Side-chain changes in a minibinder against a Victivallis DUF493 family protein

The target was a DUF493 family protein from Victivallis, with the sequence: MAKQIDPQKQELRFPVDWEFRVIVETAKAEAARPALAAVLEKYEQPPLLHNGLNSSSGRYQTFKAPATLISREMMEALAADLAAVEGVKFVL

The starting binder had the sequence: HFEELLKKLSDDTKDAVKFAFQELPEMEREIARRSLNSRNPEQIEPQRDLINYFKRRLIKKIKEELQ

The two are predicted to dock like this:
């Protein structure tokens, strides 16, 4: 079966430097930080998370995590593992 | 429209979504600043594509949660 191009699966170019924005519930952020760092280390990225913005209500905050993405498969796997950490609401 | 989608969300979910969408314009501004400074020009278009990719992912995830 020939694979059709899905517009939502547009081709992405690699390698690309990317800074993930991991939006977490503030109440769970300190427990999430080491778990997120472990995910980054699994993919041989710096296990370094930087504080980003806080939501106006204070219920959410962003951790920033730089990575060098070498393939779509790596990007999707890393993003999924980050999103799986308890307290993570969105990964961008 | 985005504002209509927001009206369907609980106050807590609306807060999280608005916060997530604030990150996208900041990412675009960061790329624009790098483009003006001519630093890592080979990264600009791939990074713009990733912004669009993650924006689509975010919208899809929000729609799935609303069901």
């Amino acid at each position: 079966m020939a694979k059709q191009i899905d517009p939502q699966k547009q081709e992405l170019r690699f390698p690309v430097d990317w800074e993930f924005r991991v939006i977490v519930e503030t109440a769970k952020a300190e427990a999430a930080r080491p778990a997120l760092a472990a995910v980054l280390e699994k993919y041989e990225q710096p296990p370094l998370l930087h504080n980003g913005l806080n939501s106006s209500s204070g219920r959410y905050q962003t951790f920033k995590a730089p990575a060098t993405l070498i393939s779509r498969e790596m990007m999707e796997a890393l993003a999924a593992d980050l999103a799986a950490v308890e307290g993570v609401k969105f990964v961008l | 429209h985005f504002e209509e989608l927001l009206k369907k969300l609980s106050d807590d979910t609306k807060d999280a979504v608005k916060f997530a969408f604030q990150e996208l314009p900041e990412m675009e501004r960061e790329i624009a600043r790098r483009s003006l400074n001519s630093r890592n020009p080979e990264q600009i278009e791939p990074q713009r594509d990733l912004i669009n990719y993650f924006k689509r992912r975010l919208i899809k995830k929000i729609k799935e949660e609303l069901q």

All structures were modeled, and the effects on binding are estimates from those models, untested by experiment.

Under the binder changes F19→H and L50→V, the predicted interface became weaker than in the starting design. On binder helix 2, F19 had packed against target I23, L53, N54, S55, Y60, Q61 and T62. Histidine added hydrogen bonds but lost Y60 and Q61, while valine on helix 3 traded target L12 for M75. The new polar bonds apparently did not repay the lost packing.

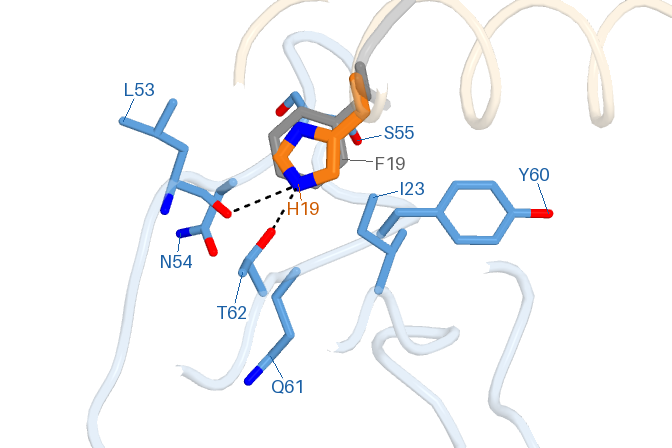
F19→H beside target I23, L53, S55, Y60 and T62, with the old side chain gray, the new one orange and target residues blue. Only one of the repeated predictions is pictured each time, with dashes for its possible hydrogen bonds; the description keeps to bonds found in a majority of the models.

What A20→R, E23→K, F54→L and I62→M produced was weaker predicted binding. Lysine gave up the salt bridge from E23 to target R21 and the hydrogen bond to T62, plausibly because a positive charge suits that arginine poorly. The smaller leucine lost target F20 and M75, and methionine left F90, although binder R20 reached L92. The starting design remained the running best.

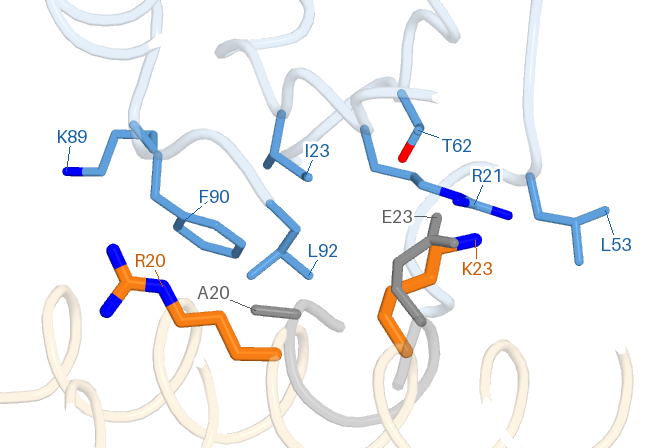
E23→K and A20→R near target R21, T62, F90 and L92.

Following A16→V, Q43→M, P46→R and L58→F, predicted affinity increased, and this variant became the running best. Valine added target F90 to alanine's contacts with Y60 and K89. Arginine hydrogen-bonded to the backbone of target P15, despite lying near the like-charged R13. Methionine kept the packing on target V16 and D17 without glutamine's hydrogen bond, and phenylalanine stayed on F90 and L92. Fuller nonpolar packing may have helped, but no change was tested alone.

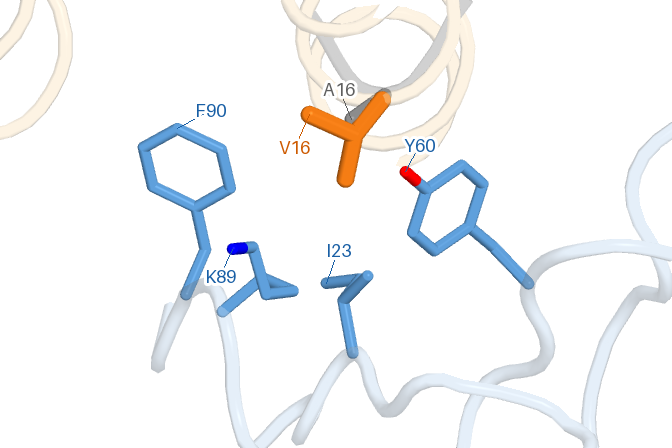
A16→V near target Y60, K89 and F90.

The next variant carried F19→N and K61→D. Modeled binding was greatly diminished. The small, polar asparagine retained only target S55 from the broad patch under F19, and binder A20 lost target I23 and F90. Since K61 had held no steady contact and aspartate merely grazed target F90, removal of the ring was the likelier cause.

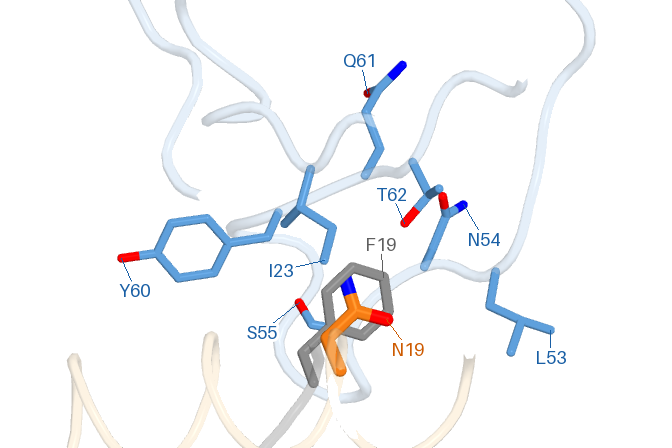
F19→N near target I23, L53, S55 and Y60.

Under E45→D and K60→R, the predicted interaction was essentially unaffected, and neither change was kept. Both preserved charge on helix 3 but lost a salt bridge, to target R13 and D6 respectively. These pairs seemed to contribute little, as is common for salt bridges exposed to water.

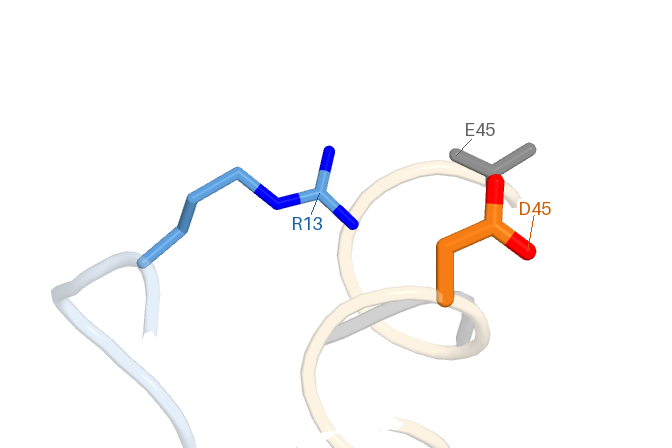
E45→D beside target R13.

With M43→A, L50→I, F54→K and K61→M, the computed interface became weaker. Alanine no longer reached target V16 and D17, and isoleucine lost L12 and M75. Lysine replaced a ring lying among target W18, F20, M75 and L92, lost F20 and M75, and brought positive charge near R21. Its hydrogen bond to the target E19 backbone and methionine's contact with F90 apparently could not compensate.

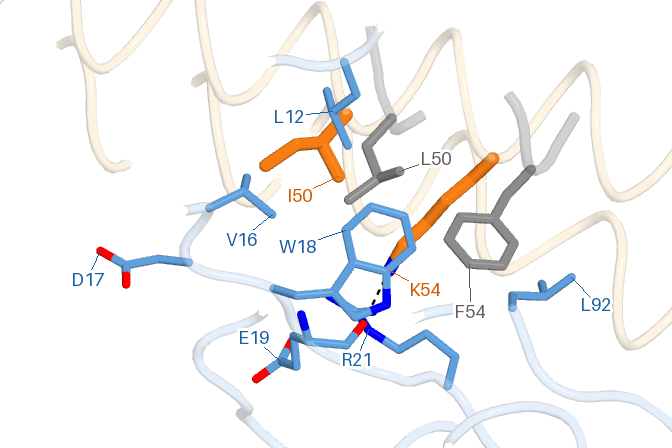
F54→K and L50→I near target L12, V16, W18, R21 and L92.

Together, F19→Q, E30→Y, R57→F and K61→Q produced much weaker predicted binding. Binder Q19 hydrogen-bonded to target L53 and T62 but packed only on S55, again suggesting that polar bonds were a poor substitute for the ring. Tyrosine lost the salt bridges to target R21 and K64, and phenylalanine lost the hydrogen bond to the V91 backbone. Binder Q61 gained contact with target F90.

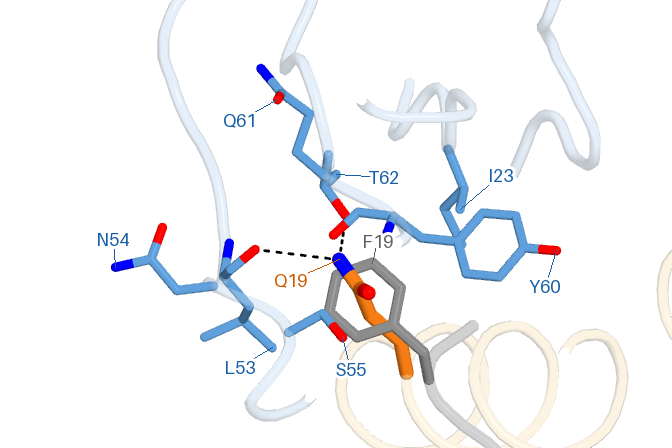
F19→Q near target I23, L53, S55 and T62.

Following E23→D and D49→E, predicted affinity decreased sharply. Binder E49 preserved aspartate's contacts with target Q10 and R13. Binder D23, however, lost the salt bridge to target R21 and the packing on T62 and L92, though it still hydrogen-bonded to T62. Charge alone therefore seemed insufficient here without the reach of glutamate's extra methylene.

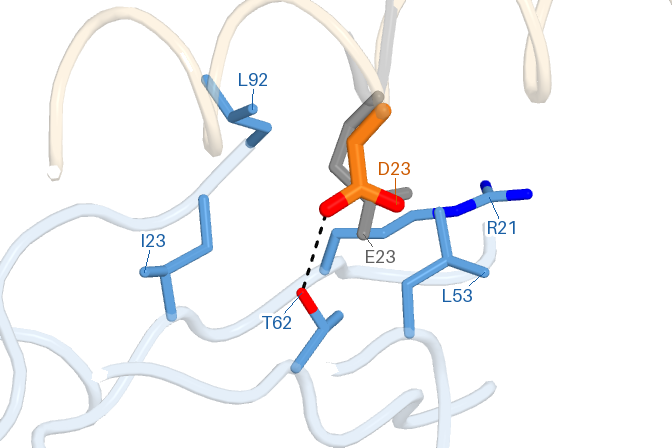
E23→D near target R21, T62 and L92.

V16→N, F19→V, E23→D and R46→L were examined next. Modeled binding was strongly diminished. Asparagine kept valine's neighbors but set a polar amide against target Y60 and F90. Binder V19 reached only target I23 and S55, aspartate again failed to form the R21 salt bridge, and leucine could not hydrogen-bond to the P15 backbone. Any of these could have contributed.

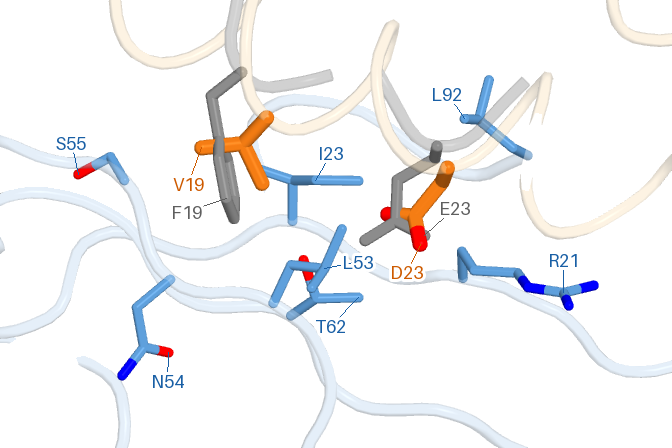
F19→V and E23→D near target R21, I23, S55 and T62.

Under E23→Q, E30→F, E42→D and M43→A, interaction with the target was predicted to be disfavored. Glutamine kept glutamate's packing and its hydrogen bond to target T62 but, being neutral, made no salt bridge to R21. Binder F30 and A43 held no steady contacts, and position 42 only brushed target R13, as before. Binder E26 picked up salt bridges to target R21 and K64, apparently without making up the deficit.

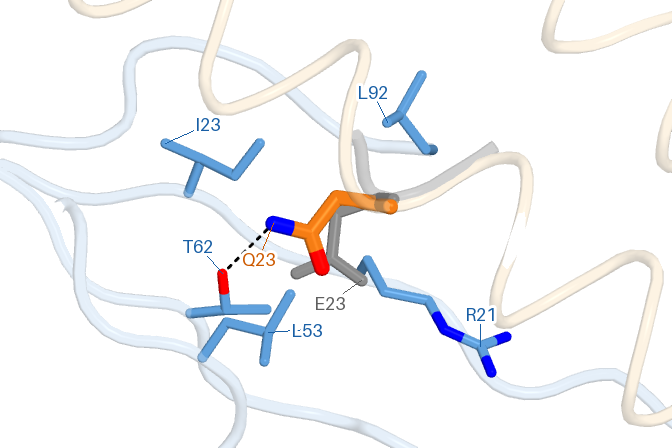
E23→Q near target R21, I23, T62 and L92.

With E30→Q and E45→L, the predicted interface became neither clearly stronger nor weaker, and the running best stood. Glutamine exchanged salt bridges to target R21 and K64 for a hydrogen bond to R21, while removing a negative charge near target E19, effects that may have canceled. Leucine gave up the salt bridge to target R13, which again appeared dispensable.

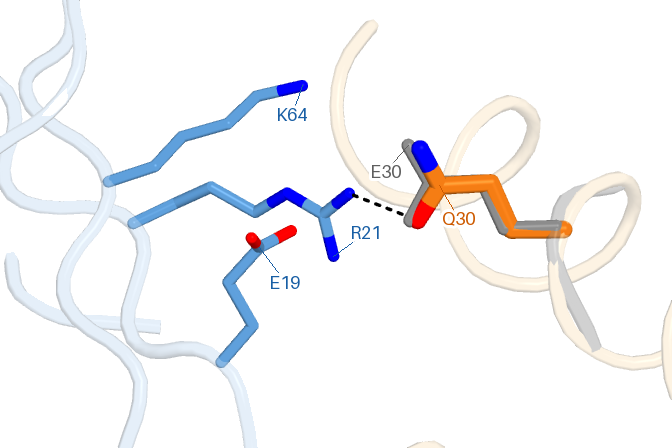
E30→Q near target E19, R21 and K64.

The combination of M27→W, M43→Y, R46→I and F58→W produced far weaker predicted binding. The complex could not be modeled reliably, so new contacts could not be assigned. The original residues had lain against target W18 and R21, V16 and D17, R13 and V16, and F90 and L92, respectively. Crowding by the larger rings was possible but remained conjecture.

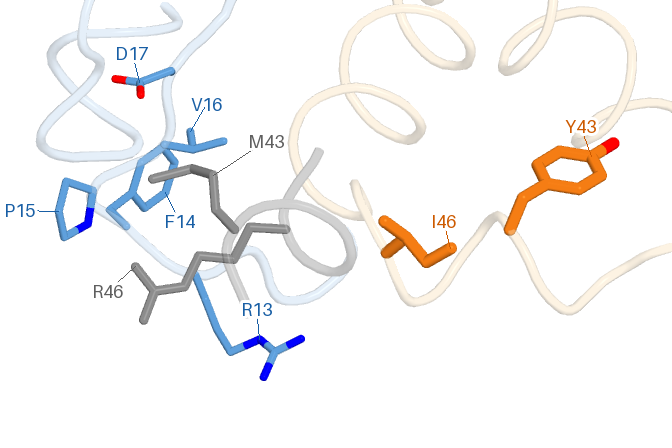
R46→I and M43→Y near target R13, P15, V16 and D17, with the variant laid onto the earlier design's pose.

Following A20→V and F58→M, predicted affinity decreased. Valine added target L92 to alanine's contacts with I23 and F90, but methionine lost L92, as did binder E23. Binder V17 also lost target F90, and F54 lost F20. The larger residue at 20, the missing ring at 58, or both may have unsettled this hydrophobic cluster.

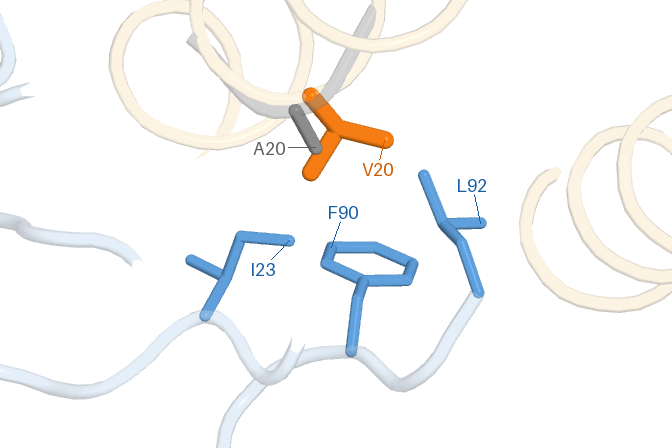
A20→V near target I23, F90 and L92.

Another variant paired F19→M with R56→K. Modeled binding was greatly diminished. Methionine touched every target residue that F19 had, yet binder V17 and A20 lost target F90, and A20 also lost I23. Lysine gave up the hydrogen bond to target Q10. A flexible chain may have seated helix 2 less well than a rigid ring, although the two changes were not separated.

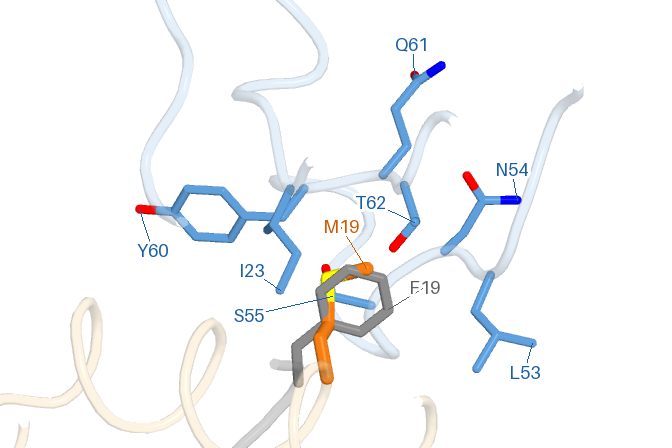
F19→M near target I23, L53, Y60 and T62.

Under F19→Y, E30→L, Y53→W and R57→H, the predicted interaction was strongly disfavored. Tyrosine retained the ring's packing and added hydrogen bonds to target L53 and T62, while tryptophan stayed on L12 and M75. Leucine lost the salt bridges to target R21 and K64, and histidine lost the bond to the V91 backbone. Accommodating the new hydroxyl may have carried a cost, but the contacts did not clearly explain so large a drop.

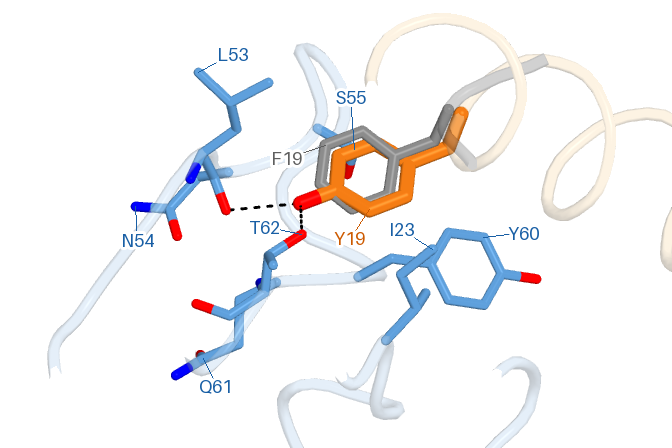
F19→Y near target I23, L53, Y60 and T62.

With F19→H, E42→P, L50→V and Y53→P, the computed interface became much weaker. No trustworthy bound arrangement emerged. The histidine and valine had still allowed one in the starting design, which cast suspicion on the prolines. Proline lacks the backbone NH that a helix needs, and at position 53 it also removed a ring that had packed on target L12 and M75.

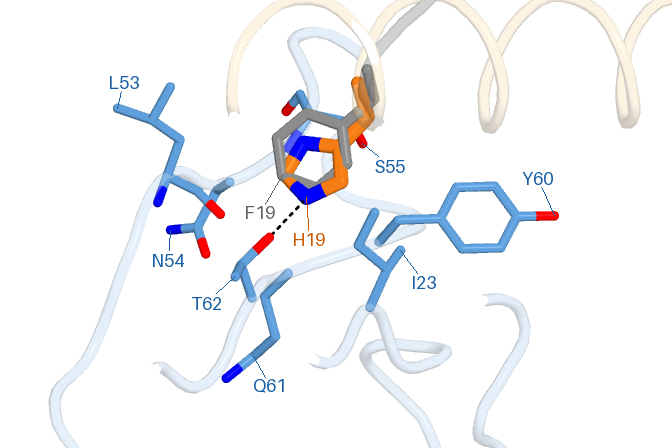
F19→H near target I23, L53, S55 and Y60.

What D15→E and N52→K produced was tighter predicted binding, and this variant became the running best. On helix 2, glutamate kept aspartate's hydrogen bond to target S57, salt bridge to R59 and packing on Y60. Lysine, like asparagine, only skimmed target Q10, and binder M27 gained contact with target L92. Glutamate and lysine generally favor helices more than the residues they replaced, which may have helped, but the contacts explained little of the gain.

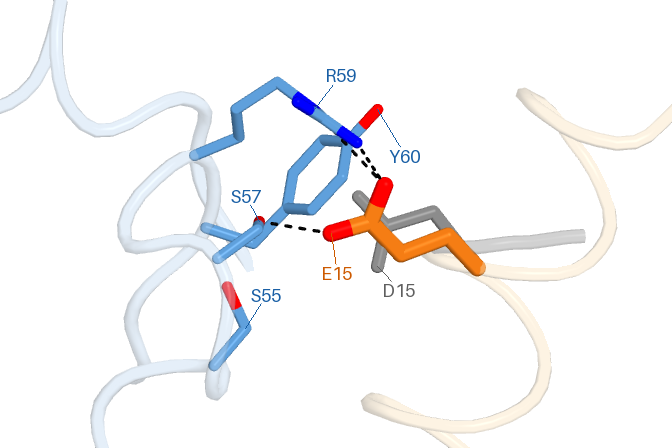
D15→E near target S55, S57, R59 and Y60.

Following F19→L, E30→M, R46→K and R56→F, predicted affinity decreased markedly. Leucine kept the target neighbors of F19, but binder V17 and A20 again lost target F90, as in the F19→M variant. Methionine lost the salt bridge to target R21, and phenylalanine exchanged the Q10 hydrogen bond for packing on Q8. Lysine preserved the bond to the target P15 backbone. Hydrophobicity alone may not have sufficed at position 19, though the other changes could share the cost.

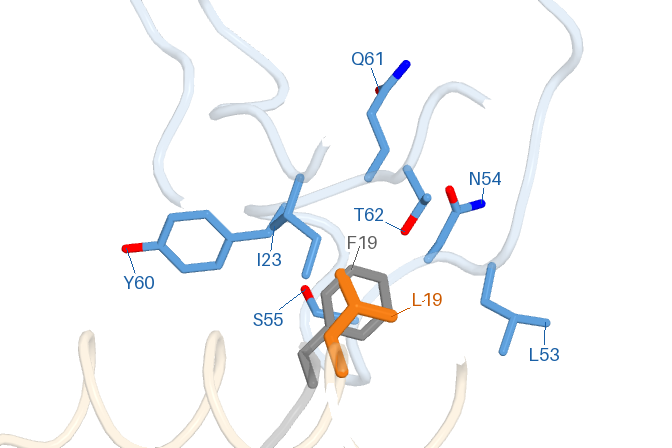
F19→L near target I23, L53, S55 and Y60.

The best design overall carried D15→E, A16→V, Q43→M, P46→R, N52→K and L58→F. It was predicted to bind far better than the starting design, with a confidently modeled interface, and had the sequence: HFEELLKKLSDDTKEVVKFAFQELPEMEREIARRSLNSRNPEMIERQRDLIKYFKRRFIKKIKEELQ

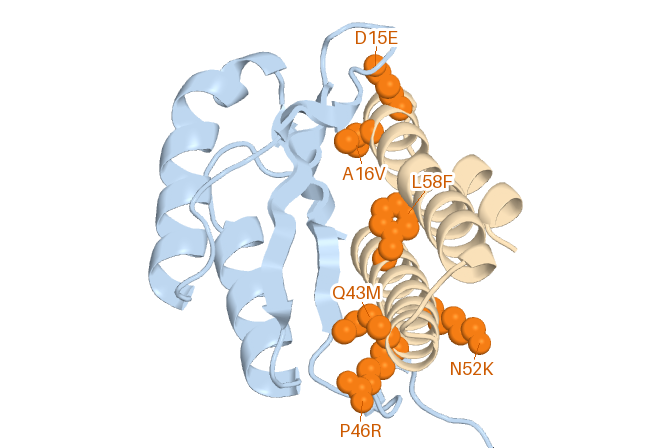
The final complex, with the target pale blue, the binder pale orange and side chains that differ from the start as orange spheres.

For this target, the predictions favor broad nonpolar packing from two helices, supported by well-placed acids. On binder helix 2, they favor phenylalanine at 19 against target I23, L53 and Y60, and glutamate at 23, with both the length and the charge to pair with target R21. Binder V16 and the small A20 suit the surface around target F90, and E15 suits S57 and R59. On helix 3, they favor binder L50, Y53, F54 and F58 across target L12, W18, F20, M75, F90 and L92, with M43 on target V16 and D17 and arginines at 46, 56 and 57 supplying hydrogen bonds. Charges at binder 30, 45 and 60 appear less important. Although changes were always tested in groups, the predictions argue against replacing F19, shortening E23 or removing its negative charge, shrinking or charging the hydrophobic residues of helix 3, adding several bulky rings at once, and putting proline in that helix.